# Exploring a minibinder against phage tail protein E

The target, phage tail protein E: MTTAEQTQNAETIADPNVKTINFDYGFKRGETTIKEVTIRKPKTGALRGLTLADLLQLDVNAIAVLTPRITSPSMSQQDVYDLDPSDLTKIGKEIISFFVKTTDEDFQ

The starting minibinder: SEKAREEYIELRALQGAAFFRVAREAGDTSERAIRIFDKFMISFIAAMREVDEEEVRRILDADPRLRREVRREFLRYLRRFLERNKGKYGN

Backbone model:
């Protein structure tokens, strides 16, 4: 990789289907506190047993069911329940952002 | 704080925009869907104007014509919000 290509790739690597979440407080994994995860846009199978209405309203149980299916490193349901509320909201915000469309025709 | 309020306002706008889209795609024009959308709108307005959500709710519940006008304005704001944040939200 040339320097120019590496610079360009770094500036354009953003995959809109994958986001990085930086937690304020994080969650424990053994002796380590993990403060960074990636989260990816759920496919239909990941939404099994869930409603979009619950997720869009930030229902804690819905977020706790979905999060293990779409995070890396994978979080457990209990990891989600143990999060500081501000960190839970960060997960919820990213989930919601996957369902937004920027077409003006949706908002006449 | 001002930062916390701005983040809250952004969250409520994002919830409103996402919910509106999902409801439109499902063809859901029910009163329940409208009530859920209006909850995000009321929270947004309350944060923007720095008043209690209950006060906003009481005003809008008492005046259905105003409620429809405010909803129309909120939808216009959501459109502009998404346009300003095109690279940040939506695919």
């Amino acid at each position: 990789m040339t320097t120019a290509e590496q610079t360009q790739n770094a500036e354009t690597i953003a995959d809109p289907n994958v986001k990085t979440i930086n937690f304020d407080y994080g969650f424990k994994r053994g002796e380590t506190t993990i403060k960074e995860v990636t989260i990816r846009k759920p496919k239909t199978g990941a939404l099994r047993g869930l409603t979009l209405a619950d997720l869009l309203q930030l229902d804690v149980n819905a977020i706790a069911v979905l999060t293990p299916r779409i995070t890396s490193p994978s979080m457990s349901q209990q990891d989600v329940y143990d999060l500081d509320p501000s960190d839970l909201t960060k997960i919820g915000k990213e989930i919601i952002s996957f369902f937004v469309k920027t077409t003006d025709e949706d908002f006449q | 704080s001002e930062k916390a309020r701005e983040e809250y306002i952004e969250l409520r706008a994002l919830q409103g925009a996402a919910f509106f889209r999902v409801a439109r795609e499902a063809g859901d024009t029910s009163e329940r869907a409208i009530r859920i959308f209006d909850k995000f709108m009321i929270s947004f307005i309350a944060a923007m104007r720095e008043v209690d959500e209950e006060e906003v709710r009481r005003i809008l519940d008492a005046d259905p014509r105003l409620r429809r006008e405010v909803r129309r304005e909120f939808l216009r704001y959501l459109r502009r919000f998404l346009e300003r944040n095109k690279g940040k939200y939506g695919n």

The structures and binding effects that follow may be plausible, but all are computed rather than measured.

## I36H

What happens when the binder's I36, on helix 2, becomes histidine?

Result: The calculation strongly disfavors it. I36 rests against target Q57, and histidine keeps that contact while adding a hydrogen bond, so the contacts do not explain the loss. The starting design remains the template, the best design so far, on which each variant is built.

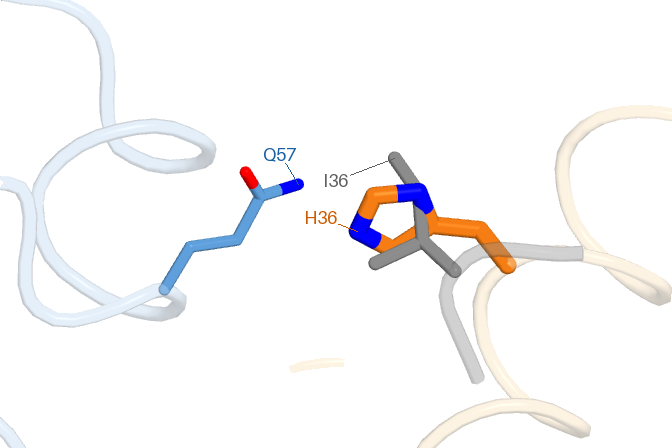
I36H beside target Q57, with the old side chain in gray, the new one in orange and the target in blue. These views use one predicted model apiece and draw its polar contacts as dashes; only those that persist from model to model count as bonds in the text.

## L11W

How does tryptophan fare in place of L11 on helix 1?

Result: It is predicted to weaken binding greatly. Leucine lies against target L58 and K93, whereas the variant cannot be placed reliably on the target. The indole ring may be too bulky here. The template keeps L11.

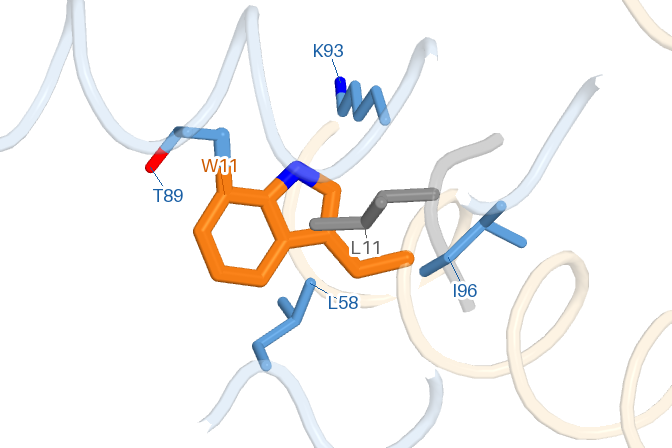
L11W with target L58, T89, K93 and I96.

## E10D, R21L, I36T and L75Y

What do E10D, R21L, I36T and L75Y do together, across helices 1, 2 and 4?

Result: This variant is heavily disfavored and set aside. The shorter D10 loses the salt bridge to target K93, and L21 cannot make arginine's hydrogen bond to the backbone of target F99. T36 and Y75 only graze target Q57 and F107, respectively. No single mutation can be blamed.

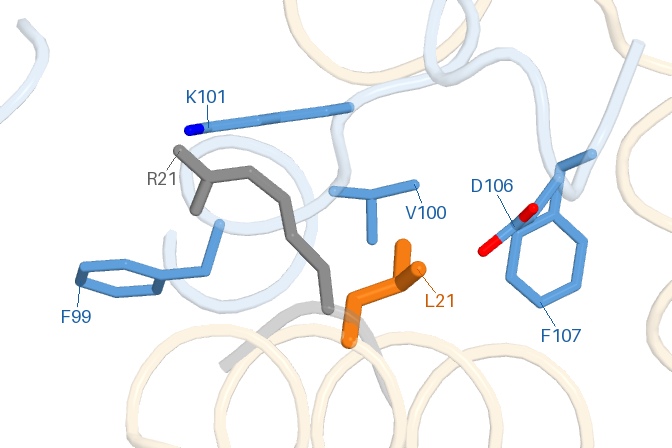
R21L with target F99, V100, K101 and F107.

## F19W

What if F19 on helix 1 grows to tryptophan?

Result: The calculation favors the change. Both rings sit against target A53 and L56, and the larger one may cover this nonpolar patch more fully. F19W enters the template.

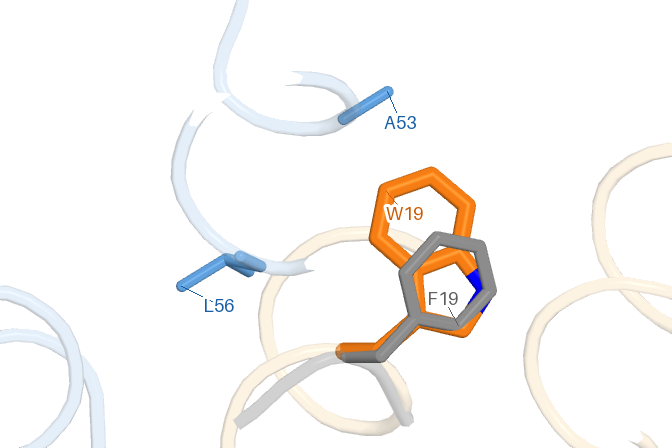
F19W beside target A53 and L56.

## R21N

How does asparagine compare with R21 on helix 1?

Result: R21N is predicted to strengthen binding. Asparagine keeps the hydrogen bond to the backbone of target F99 while removing a positive charge next to target K101. Binder E25 gains a salt bridge to that lysine, and binder V22 now reaches F99. Relief of repulsion is a likely reason. The earlier L21 also removes the charge, but lacks the hydrogen bond and comes with other mutations. R21N is carried forward.

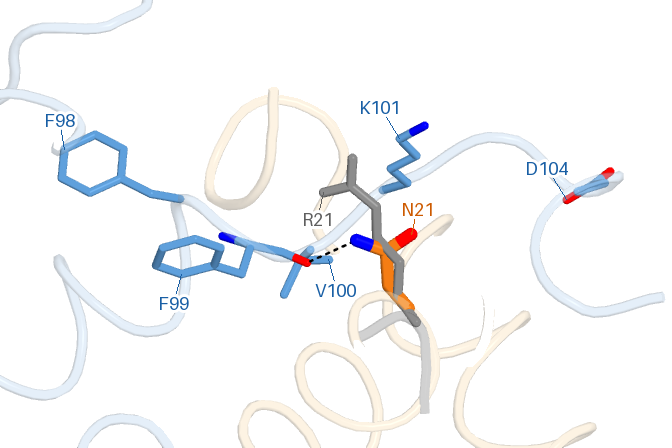
R21N with target F99, V100 and K101.

## F20E, E25P, R32K and N91D

What comes of combining F20E and E25P on helix 1, R32K on helix 2 and N91D in the binder's tail?

Result: Predicted binding is much weaker. The variant gives up F20's contact with target F107, E25's salt bridge to target K101, R32's faint touch on target A53 and N91's hydrogen bonds to target F98 and V100. Proline may also distort the helix. The template stands.

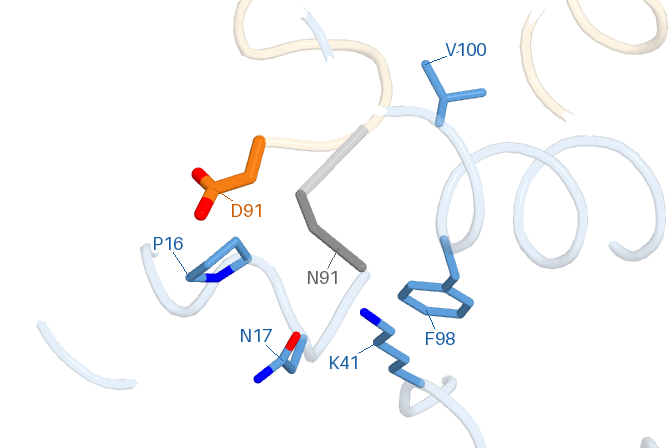
N91D with target P16, N17, F98 and V100.

## G90S

Does it matter if G90, in the tail, becomes serine?

Result: The calculation shows no clear preference. Glycine's backbone hydrogen bond to target S97 gives way to glancing contacts with target P16 and T102, suggesting that the tail can shift at little cost. The mutation is not adopted here.

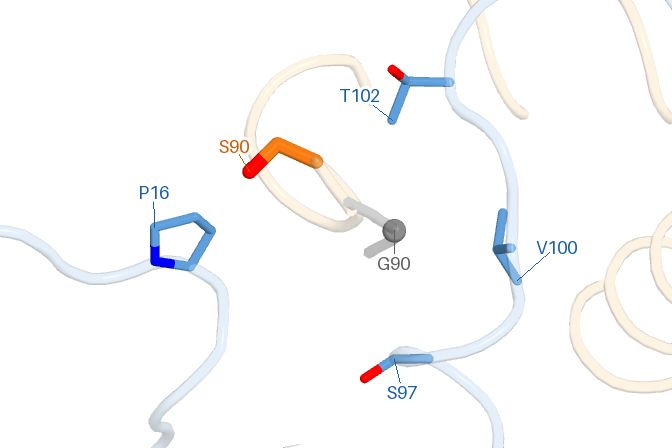
G90S with target P16, S97, V100 and T102.

## R79F

What does phenylalanine do in place of R79 on helix 4?

Result: Predicted binding is about the same. Arginine touches target F107 and bonds to its backbone, while phenylalanine merely brushes target D106. Binder L75 and L78 also lose F107, and the contacts leave it unclear why this costs so little. The template is unchanged.

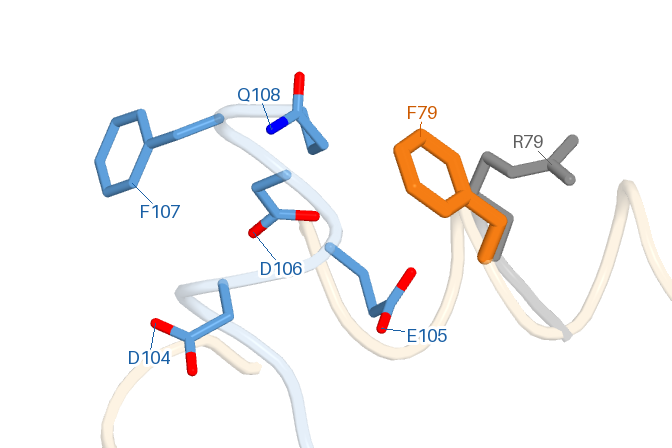
R79F with target D104, D106 and F107.

## L14V

What if L14 on helix 1 shrinks to valine?

Result: The mutation is disfavored by the calculation. Leucine spans target K93, I96 and V100, but valine reaches only I96. Binder E10 and Y89 gain contacts, apparently too little to offset the shorter reach. L14 stays.

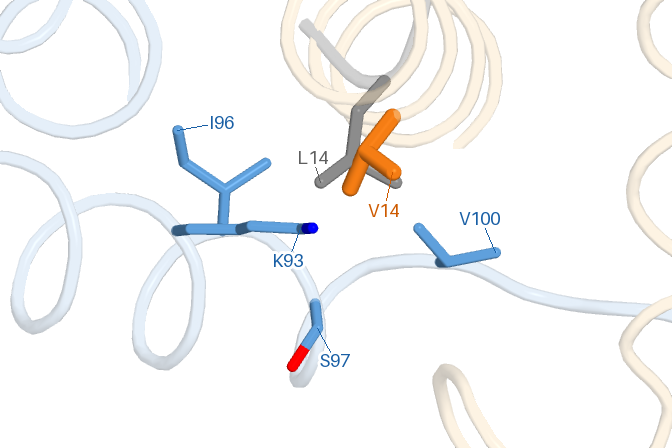
L14V with target K93, I96, S97 and V100.

## E10G, Q15I, F40R and E83K

How does the binder respond to E10G and Q15I on helix 1, F40R on helix 2 and E83K on helix 4?

Result: The set is strongly disfavored and dropped. No dependable bound arrangement emerges. Glycine cannot form E10's salt bridge to target K93, nor isoleucine Q15's hydrogen bond to the backbone of target L56, and F40's ring against target Q57 is gone. These losses may outweigh any benefit from reversing the charge near target D104.

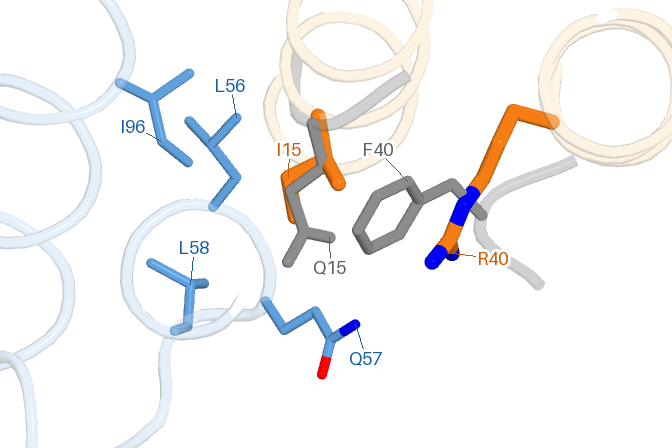
Q15I and F40R with target L56, Q57, L58 and I96.

## E10Y, F20L, F40L and N91V

What happens with E10Y, F20L, F40L and N91V, all at the interface?

Result: Binding is predicted to weaken sharply, and the binder's position becomes uncertain. The mutations remove the charge paired with target K93, the rings against target F107 and Q57, and the amide bonded to target F98. Their effects cannot be separated, and none is kept.

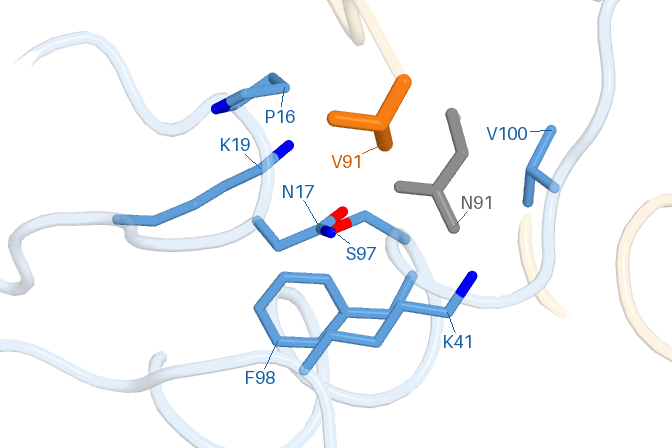
N91V with target P16, N17, F98 and V100.

## V22I

What difference does one extra carbon make, with V22I on helix 1?

Result: The calculation disfavors it by a wide margin. Both side chains touch target L52, L56 and F99, so no lost partner accounts for this. Perhaps valine already fills the available space. It remains in the template.

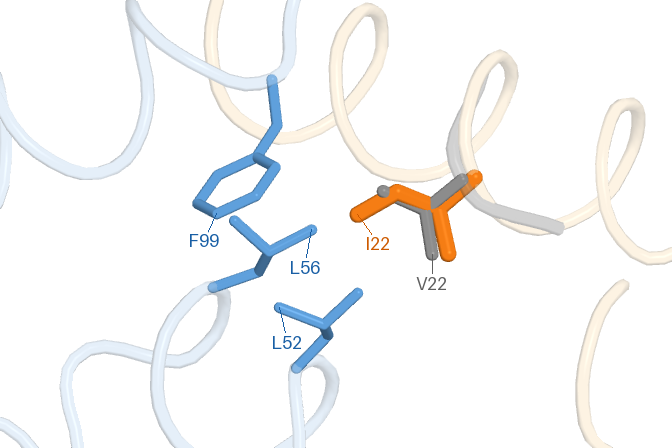
V22I with target L52, L56 and F99.

## N91E

How does glutamate fare in place of the binder's terminal N91?

Result: Predicted binding hardly moves. The hydrogen bonds to the backbone of target F98 and V100 disappear, leaving faint contacts with target V100 and T102. Those bonds therefore seem dispensable, hinting that the variants containing N91D and N91V suffer mainly from their other mutations. N91 is retained.

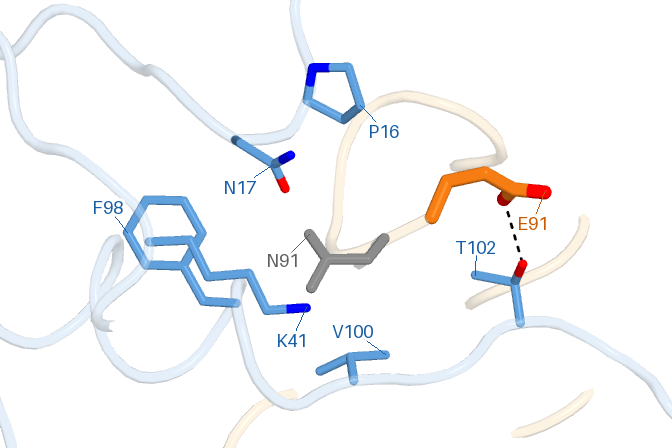
N91E with target F98, V100 and T102.

## Y8L, I59V, R79F and G90S

What if R79F and G90S return together, alongside Y8L on helix 1 and I59V on helix 3?

Result: The combination is favored by the calculation. F79 now leans on target F107, while S90 bonds to the backbone of target S97 and touches target F98. Binder positions 8 and 59 make no lasting target contact before or after. Since R79F and G90S are each neutral alone, the gain may come from their pairing or from indirect effects of the other two. All four join the template.

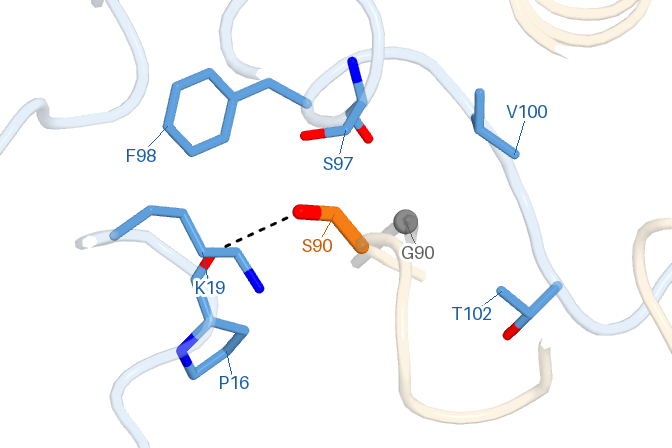
G90S with target P16, S97, F98 and V100.

## L11K, L14I, R24A and E25D

What follows from L11K, L14I, R24A and E25D, all along helix 1?

Result: The variant is predicted to bind far more weakly, and no trustworthy complex is found. Lysine puts a charge where leucine meets target L58, and isoleucine changes the shape facing target I96. Alanine cannot keep R24's salt bridge to target D104, and aspartate shortens the reach toward target K101. Any of these could contribute, and all are discarded.

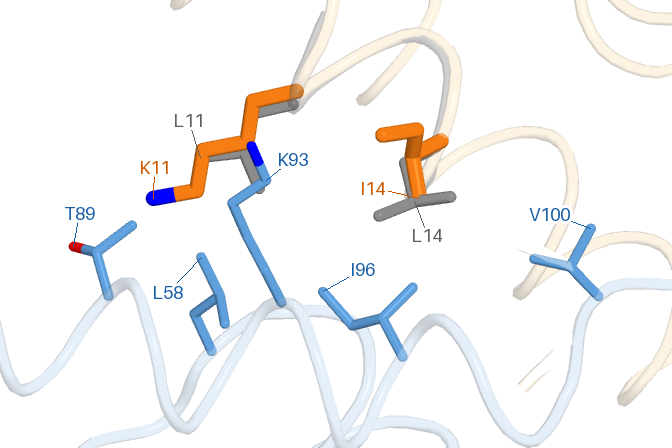
L11K and L14I, laid onto the template's pose, with target L58, K93 and I96.

## F79R

What happens if binder position 79 reverts to arginine?

Result: The calculation rates the two about equally. Arginine keeps the contact with target F107 and adds a salt bridge to target D104, without a clear benefit. Phenylalanine thus appears unnecessary for the earlier combined gain, although the template keeps it.

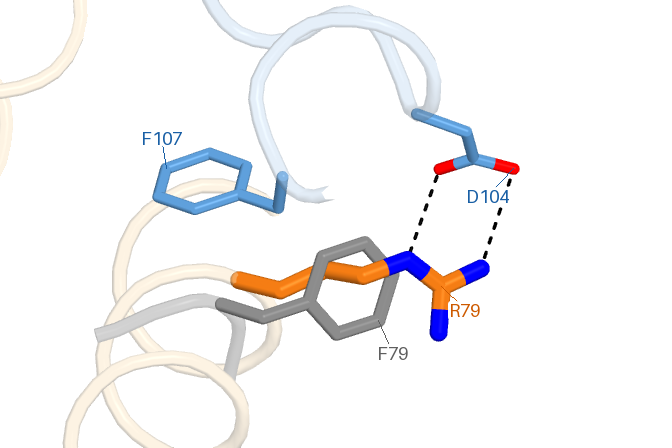
F79R beside target D104 and F107.

## E83L

Does replacing E83 on helix 4 with leucine change anything?

Result: Predicted binding is essentially unchanged. Neither side chain holds a steady contact with the target, which probably explains the tolerance. E83 stays.

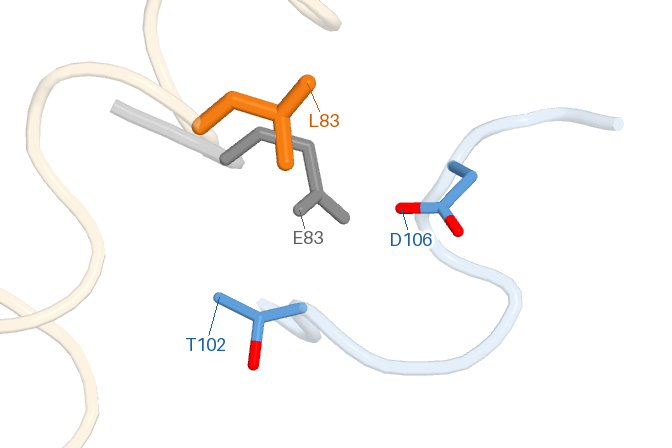
E83L with target T102 and D106.

## What does this target want from a binder?

The best design carries Y8L, F19W, R21N, I59V, R79F and G90S, and the calculation strongly favors it over the start.

Its sequence: SEKAREELIELRALQGAAWFNVAREAGDTSERAIRIFDKFMISFIAAMREVDEEEVRRVLDADPRLRREVRREFLRYLFRFLERNKGKYSN

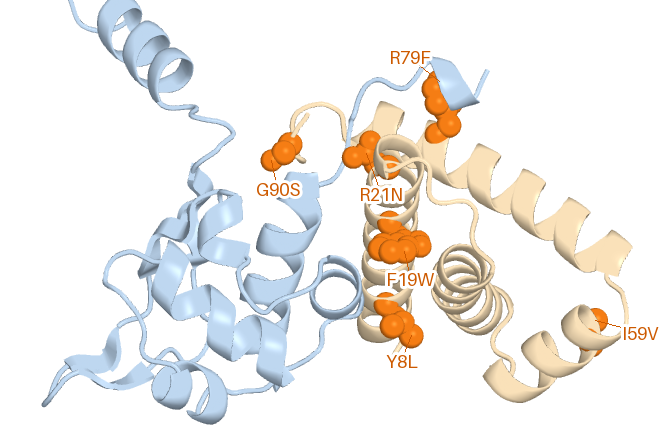
The final complex, with the target in pale blue, the binder in pale orange and the mutated side chains as orange spheres.

The predictions favor an interface carried by binder helix 1, with nonpolar side chains of particular sizes: L11 against target L58, L14 against target K93 and I96, W19 over target A53 and L56, and V22 among target L52, L56 and F99. Extra bulk is favored at 19, but tryptophan at 11, valine at 14 and isoleucine at 22 are each disfavored.

At binder position 21, the predictions prefer a neutral hydrogen bond donor to a positive charge beside target K101. The best design also retains Q15's bond to the backbone of target L56, and salt bridges from E10, R24 and E25 to target K93, D104 and K101, respectively. These four binder residues are changed only in combinations, so their individual worth is uncertain.

Binder I36, K39 and F40 meet target Q57, with isoleucine much preferred to histidine at 36, while binder F20, L75 and F79 meet target F107. Binder positions 79, 83, 90 and 91 tolerate the single mutations tried. Overall, the predictions favor close fit and compatible charge along helix 1, and an added hydrogen bond or salt bridge elsewhere need not help.